# Mutating a nanobody against the ribosomal silencing factor RsfS

A tryptophan on a strand of the bacterial ribosomal silencing factor RsfS is the most distinctive residue of this site, with aliphatic and acidic side chains around it and a helical tyrosine nearby. The binder is a nanobody. All structures and binding outcomes here come from computed predictions of the interface, not from measurement.

Target sequence: MDTEQLLKTITSVIEDLKGLEVLSINVENKNAFADYMVLCHGTSSAHVKGISDKIGLTLKKEHLLPLGVEGYNEGQWVLMDYDAVIVHIFTESIRDAYQLEDLYKTTVNRDEPCEKSE

Starting nanobody: QVQLVESGGGPVEAGGSLRLSCAASGRTSKIGVDAWFRQAPGKEREFLSVLLWALDITSIADSVKGRFTMSRDPAKITVYLQMNGLKPEDTAVYYCAAPERPRPQSPRSLENYDDWGQGTQVTVSS

Predicted structure:
């Protein structure tokens, strides 16, 4: 599975589970651990864990296992390392506490919006 | 747990610059949240900055905005605090800190941080 397909699969799963504020960021030359990051938040710890579970299960059917998963037990900030892509799933509380909305203002390699509201 | 060691402190004249380093060892997590705090004599620890190095974003306290910047080595888990235009009121012990796991508390809160360095003294003379 190439990186583009991996991004599309992860993003699709997040959207299907109603993950919020899905953002893909190209971090080549900025991050030593990955080429892309995918970020979203859930409404609760259970929602965050559910998104993580579905990503893991979906990619396992494609014979892709993560190199690591962090933060799952607490469900506040879950990291899934798929080598070229690192997935960050956090609660809204974490998003607010760490002011992660600034990512949406300054750096954008997002999925294209399906529809512009204006 | 993570061991944090600050370096780069020392005496400096007012208007001068220093660059502090925080070296981490034993870190196994890729969720990288690192912060700088300082404590002047007789005062509480004051938040200065936080870096989410995995996400490459920083936040700086208003009191030092424009003078202090936080960064990291992209290839390593070492964070820096660049301090310019130093003033006598910047005299303090400077600490780096990291949480074991990020919490839904403000990164400005001391309670968010589990691991602390020993501190490095910065003394700004007039």
């Amino acid at each position: 599975m190439d990186t583009e397909q991996l991004l599309k699969t992860i993003t699709s799963v997040i959207e299907d589970l109603k993950g919020l504020e899905v953002l893909s960021i190209n971090v080549e030359n900025k991050n030593a651990f990955a080429d892309y990051m995918v970020l979203c938040h859930g409404t609760s710890s259970a929602h965050v864990k559910g998104i993580s579970d579905k990503i893991g299960l979906t990619l396992k059917k494609e014979h892709l296992l993560p190199l690591g998963v962090e933060g799952y037990n607490e469900g506040q900030w879950v990291l899934m390392d798929y080598d070229a892509v690192i997935v960050h799933i956090f609660t809204e509380s974490i998003r607010d506490a760490y002011q992660l909305e600034d990512l949406y203002k300054t750096t954008v390699n997002r999925d294209e919006p399906c529809e512009k509201s204006e | 747990q993570v061991q944090l060691v600050e370096s780069g402190g020392g005496p400096v004249e007012a208007g001068g610059s220093l660059r502090l380093s925080c070296a981490a060892s034993g870190r196994t997590s890729k969720i990288g949240v690192d912060a700088w705090f300082r404590q002047a004599p007789g005062k509480e620890r004051e938040f200065l900055s936080v870096l989410l190095w995995a996400l490459d974003i920083t936040s700086i306290a208003d009191s030092v905005k424009g003078r202090f910047t936080m960064s990291r080595d992209p290839a390593k888990i070492t964070v820096y605090l660049q301090m310019n235009g130093l003033k006598p009121e910047d005299t303090a012990v400077y600490y780096c800190a990291a949480p074991e796991r990020p919490r839904p508390q403000s990164p400005r809160s001391l309670e968010n941080y589990d691991d602390w360095g020993q501190g490095t003294q910065v003394t700004v003379s007039s």

Numbering is sequential along each chain, not by an antibody scheme. At the start, the binder's CDR1 lies against target Glu70, Trp77, Leu79 and Asp81. CDR2 reaches a hydrophobic patch around target Met37, while CDR3 runs from target Glu74 to Tyr98. Each round mutates the parent, meaning the best design so far.

## Round 1: G32R

Applied to this binder, G32R is predicted to benefit binding. Gly32 in CDR1 has no steady target contact, and arginine only grazes target Trp77, while the binder's framework Pro74 gains packing on target Phe33. Replacing a flexible glycine may steady the loop, since direct contact explains little. G32R is carried forward.

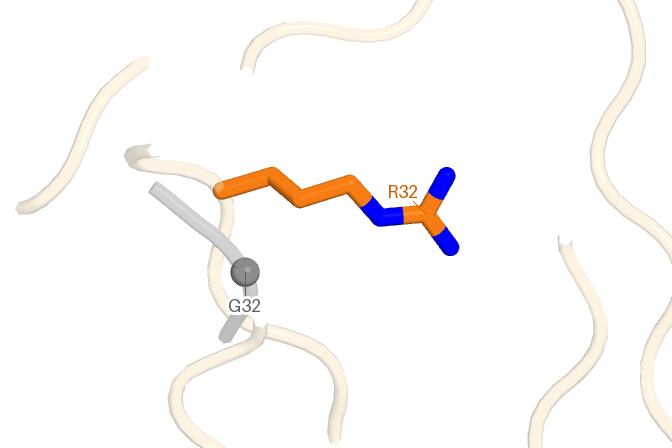
G32R, with the old side chain gray and the new one orange; target residues, blue in the close-ups, are too distant to be drawn here. Only one of the repeated predictions is pictured each time, with dashes for its possible hydrogen bonds; only those that persist from model to model count as bonds in the text.

## Round 2: R101P

For R101P, predicted binding shows a loss relative to the parent. Arg101 in CDR3 packs on target Glu74 and forms a salt bridge with it, whereas uncharged proline hardly reaches it. Binder Leu55 picks up target Leu100, but in this parent that appears not to offset the weakened contact. Arg101 stays.

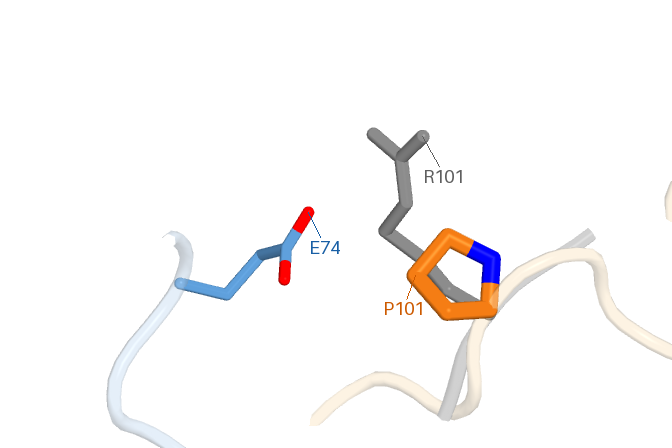
R101P beside target Glu74.

## Round 3: L55I/P102F

With L55I/P102F, binding is expected to decrease. Leu55 in CDR2 packs on target Met37, Trp77, His88 and Phe90. Isoleucine keeps Met37 and His88 and adds Leu39, but loses Trp77 and Phe90. In CDR3, Pro102 packs on target Trp77, and phenylalanine extends to Gln76, Ile94 and Tyr98 as well.

Elsewhere, gains at target Ala97, Gln99 and Leu100 come with lost packing on Phe33, Glu74 and Ser93. The altered shapes may fit less well, though their effects cannot be separated. Neither is kept.

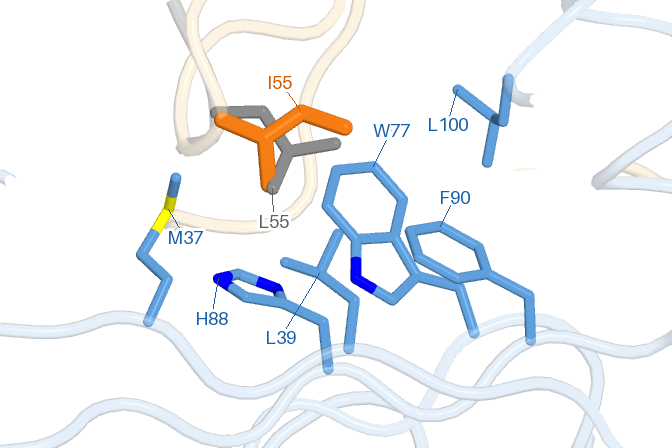
L55I among target Met37, Leu39, Trp77, His88, Phe90 and Leu100.

## Round 4: I31F

If the binder acquires I31F, the complex is predicted to be far less stable. Ile31 in CDR1 packs on target Glu70, Trp77 and Leu79, and so does phenylalanine. The unchanged partners do not explain the drop, but a rigid aromatic ring is plausibly too bulky for this space. The parent stands.

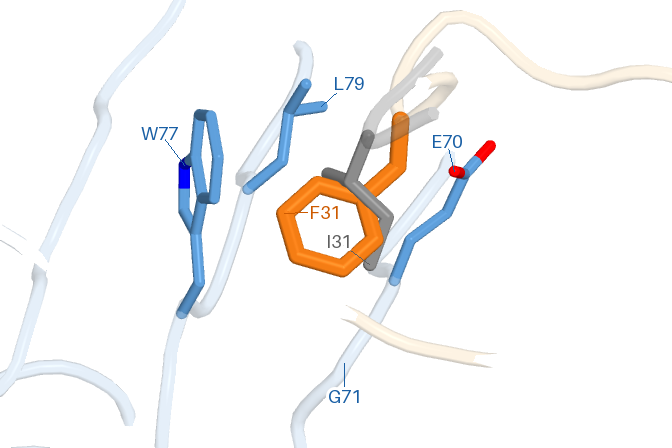
I31F against target Glu70, Gly71, Trp77 and Leu79.

## Round 5: S59N

S59N is predicted to be neutral for binding. Ser59 in CDR2 brushes target Gln99, and asparagine brushes both Tyr98 and Gln99, while binder Pro107 gains packing on target Ala97. Exchanging small polar residues at the rim seems to matter little, and Ser59 remains.

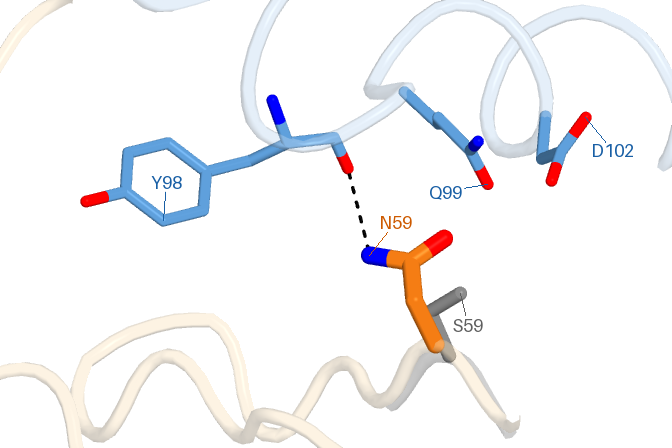
S59N near target Tyr98, Gln99 and Asp102.

## Round 6: R32L/L55A

The R32L/L55A variant shows a large loss in predicted binding. Leu32 gives up the light touch of Arg32 on target Trp77. Ala55 only skims target Met37, leaving the rest of the leucine's patch unfilled. The pose shifts, with new hydrogen bonds from binder Arg72 to the backbone of target Lys30 and from binder Asn112 to target Tyr98, but packing on target Phe33 and Ser93 disappears.

Lost hydrophobic burial is a likely cause, although R32L may contribute. Both mutations are dropped.

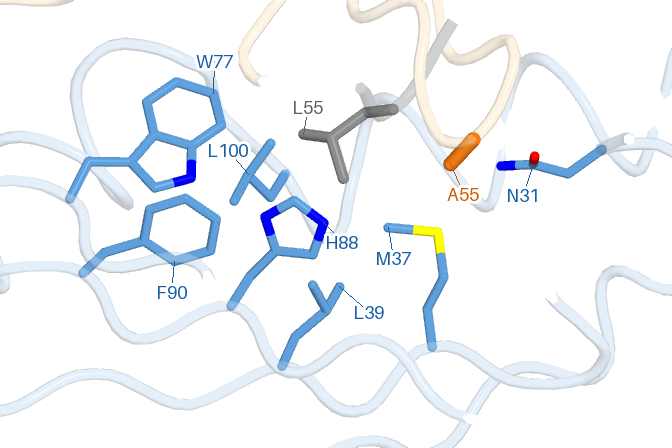
L55A with target Asn31, Met37, Leu39, Trp77, His88, Phe90 and Leu100.

## Round 7: I31R/P104G

Once I31R/P104G is introduced, binding is expected to fall below the parent's. Arg31 keeps the isoleucine's packing partners, adding a salt bridge with target Glu70 and a hydrogen bond to the backbone of Trp77. Pro104 in CDR3 packs on target Gln76, Ser93 and Ile94, whereas glycine retains only a faint contact with Ile94.

The pose moves, and binder Leu55 loses target Trp77, His88 and Phe90. Either a crowded position 31 or a looser CDR3 could outweigh the new polar bonds. The pair is not kept.

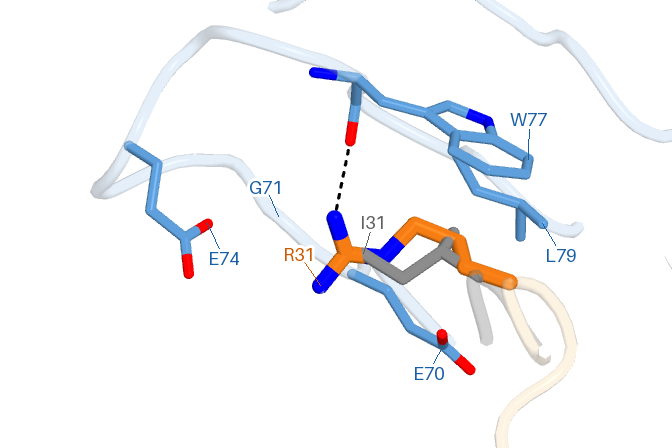
I31R with target Glu70, Gly71, Glu74, Trp77 and Leu79.

## Round 8: R103H

With R103H in CDR3, the modelled complex is less stable. Arg103 lightly touches target Ile94 and Tyr98, and His103 makes a backbone hydrogen bond with Tyr98. Binder Ser59 and Pro107 gain contacts with target Gln99 and Ala97, respectively, but binder Pro74 leaves target Phe33 and Pro104 leaves Ser93. That lost packing may cost more than the gains return, and Arg103 stays.

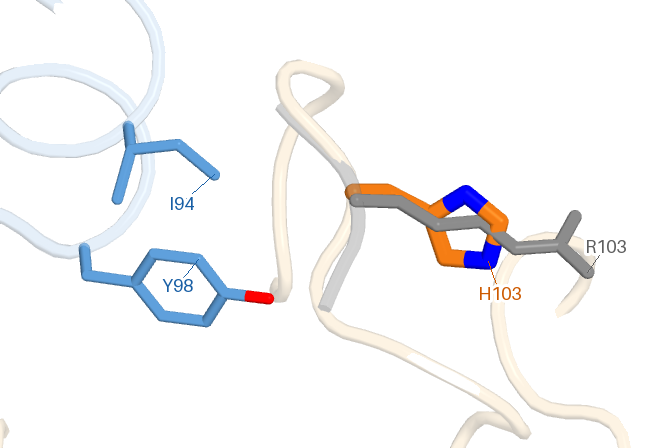
R103H beside target Ile94 and Tyr98.

## Round 9: S29H/L52D

S29H/L52D is predicted to be severely detrimental to binding. In the parent, Ser29 in CDR1 hydrogen-bonds to target Glu70, and Leu52 in CDR2 packs on target Trp77 and Tyr98. The variant has no reliable pose from which to read new contacts. Burying a carboxylate against aromatic rings is probably costly, but the histidine's share is unknown. Neither is kept.

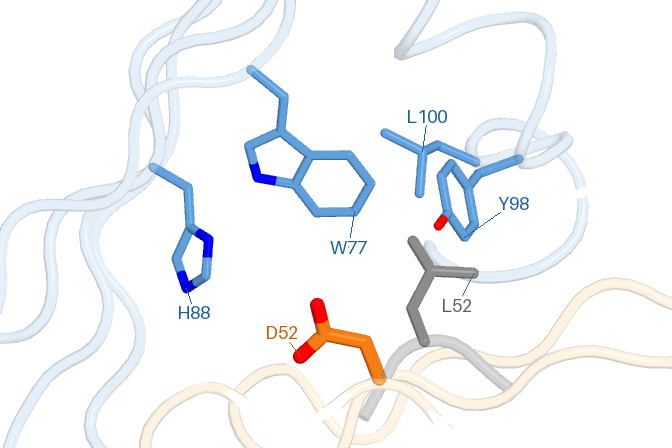
L52D with target Trp77, His88, Tyr98 and Leu100.

## Round 10: S29K

For S29K, predicted binding is about level with the parent. The serine's hydrogen bond to target Glu70 gives way to lysine packing on the same residue, with no salt bridge. That hydrogen bond therefore looks replaceable, which points tentatively to L52D as the larger problem in round 9. Ser29 is retained.

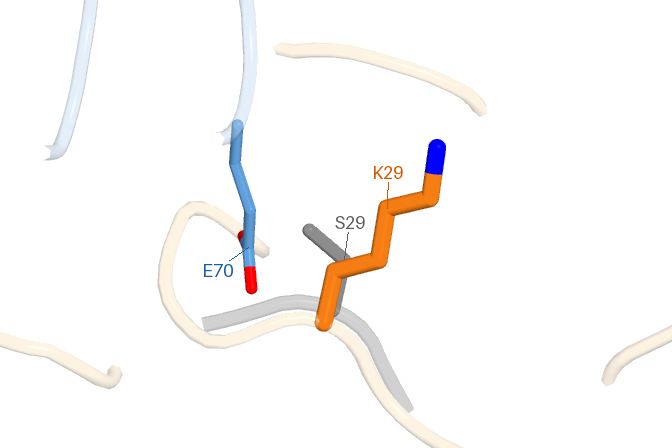
S29K beside target Glu70.

## Round 11: D56I

Binding is expected to decrease with D56I. Asp56 in CDR2 has no steady target contact, while isoleucine packs on target Lys30 and Ala32. The pose shifts, and binder Leu55, Thr58 and Pro102 gain target Leu100, Pro113 and Tyr98, respectively. These additions do not explain the loss; aspartate may support the loop's shape or suit a solvent-facing position. It stays.

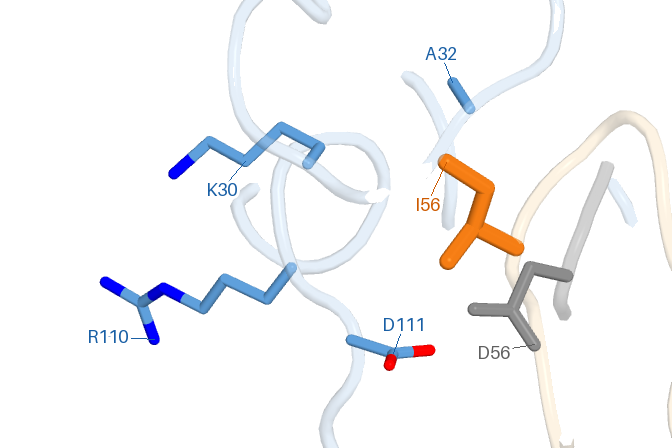
D56I near target Lys30, Ala32, Arg110 and Asp111.

## Round 12: I31V

Given I31V, the complex is predicted to be more stable. Valine preserves the packing on target Glu70, Trp77 and Leu79 and adds a backbone hydrogen bond with Glu70. Binder Ala54 gains a backbone hydrogen bond with target Asn31, and binder Pro74 packs on target Ala32.

A smaller side chain may let CDR1 sit closer, consistent with the losses in the phenylalanine and arginine variants. I31V joins G32R in the parent.

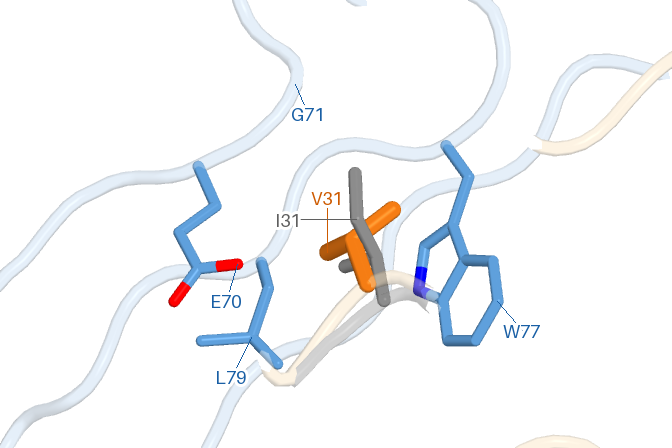
I31V against target Glu70, Gly71, Trp77 and Leu79.

## Round 13: P99T/R101P

Applied to the new parent, P99T/R101P is predicted to improve binding. Position 99 in CDR3 has no steady target contact as either proline or threonine. Pro101 gives up the arginine's salt bridge but packs on target Glu74. Binder Pro102 gains target Ile94 and Tyr98, and Ala54 gains Trp77, while Val31 loses its backbone hydrogen bond.

R101P alone was unfavorable in round 2, so context matters. Moving a proline along CDR3 may seat the loop better, but the parent now also carries Val31, and P99T is never tested alone. Both mutations are carried forward.

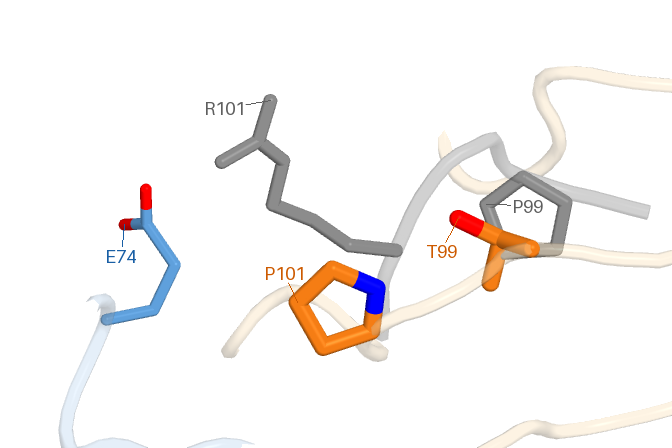
P99T/R101P with target Glu74.

## Round 14: Q105I

The predicted result for Q105I is parity with the parent. Glutamine and isoleucine at this CDR3 position both just graze target Ala97 and Tyr98. Added hydrophobicity probably buys little where so little is buried. Gln105 remains.

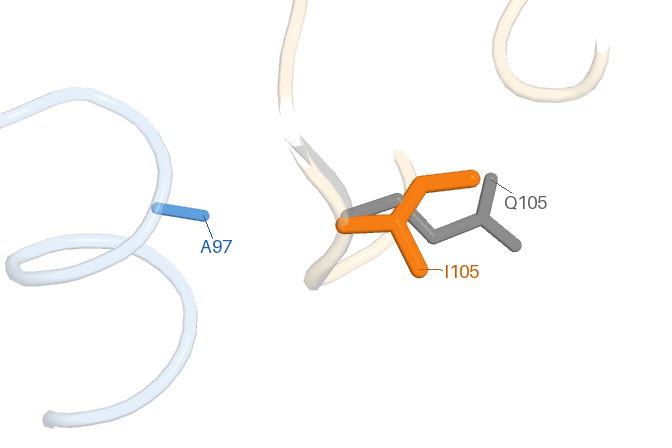
Q105I near target Ala97.

## Round 15: L55N

With L55N, binding is expected to drop sharply. Leu55 packs on target Met37, His88 and Phe90 in this parent, whereas the asparagine variant cannot be placed with confidence. An amide of similar size presumably suits this largely nonpolar patch poorly. Together with the isoleucine and alanine variants, this suggests that both the shape and the hydrophobicity of leucine matter. Leu55 stays.

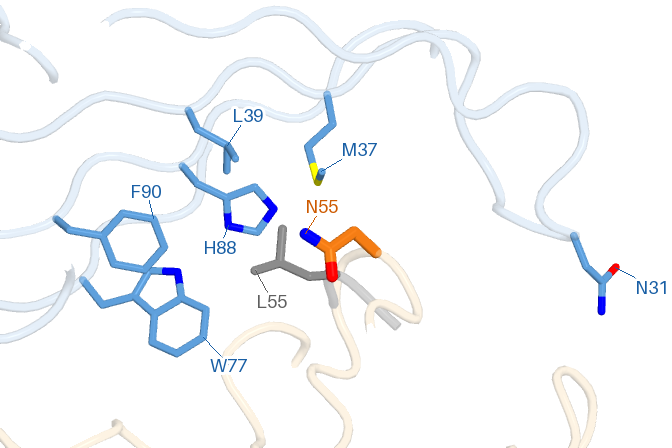
L55N with target Asn31, Met37, Leu39, Trp77, His88 and Phe90.

## Round 16: V33M

If the binder takes on V33M, the modelled complex is much less stable. Valine and methionine at this CDR1 position both pack on target Tyr98. Binder Arg103 gains a backbone hydrogen bond with that tyrosine, but Pro102 and Pro104 both lose target Ile94. The longer side chain may push CDR3 away from the helix. V33M is not kept.

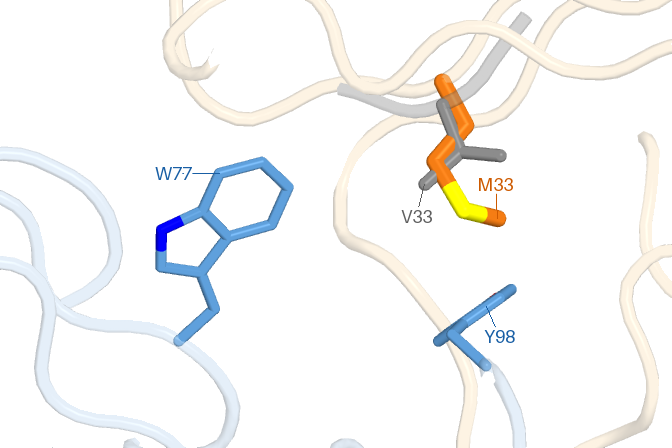
V33M beside target Trp77 and Tyr98.

## The resulting design

The best design comes from round 13 and carries I31V/G32R/P99T/R101P. It is predicted to bind far better than the starting nanobody, with a confidently modelled interface.

Final nanobody: QVQLVESGGGPVEAGGSLRLSCAASGRTSKVRVDAWFRQAPGKEREFLSVLLWALDITSIADSVKGRFTMSRDPAKITVYLQMNGLKPEDTAVYYCAATEPPRPQSPRSLENYDDWGQGTQVTVSS

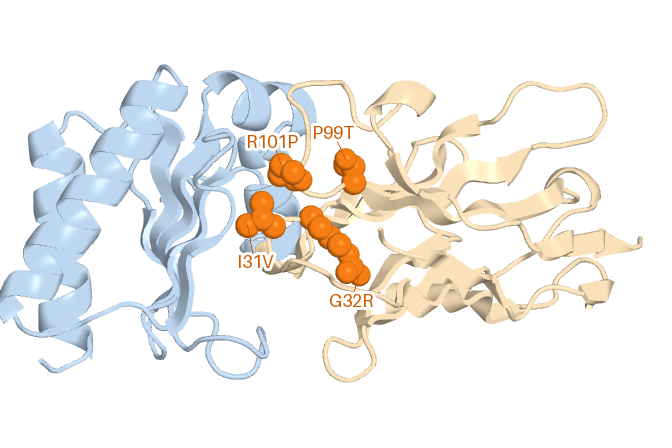
The final complex, with the target pale blue, the binder pale orange and side chains that differ from the start as orange spheres.

## What RsfS wants from a binder

The predictions favor compact nonpolar side chains around target Trp77 and Tyr98. Binder Val31 fits against target Glu70, Trp77 and Leu79, Val33 rests on Tyr98, and Leu52 spans both aromatic rings. Leucine is preferred at binder position 55, facing target Met37, His88 and Phe90. In CDR3, Pro102 packs on target Trp77, Ile94 and Tyr98, and Pro104 on Gln76, Ser93 and Ile94.

Polar contacts complete the modelled interface. Binder Lys30, never varied here, pairs with target Asp81, while binder Ser29 and Asn112 hydrogen-bond to target Glu70 and Tyr98, respectively. Away from the main contacts, the predictions favor Arg32 over glycine and the retention of Asp56 and Arg103. They favor Pro101 only in the design that also has Thr99 and Val31. Binder positions 29, 59 and 105 each tolerate a substitution without gain.

The predictions argue against added bulk at binder positions 31 and 33, a polar residue at 55 and, less certainly, a very small residue at 55 or a charge at 52. New hydrogen bonds and salt bridges are no guarantee of better predicted binding, particularly when existing packing is lost along the way.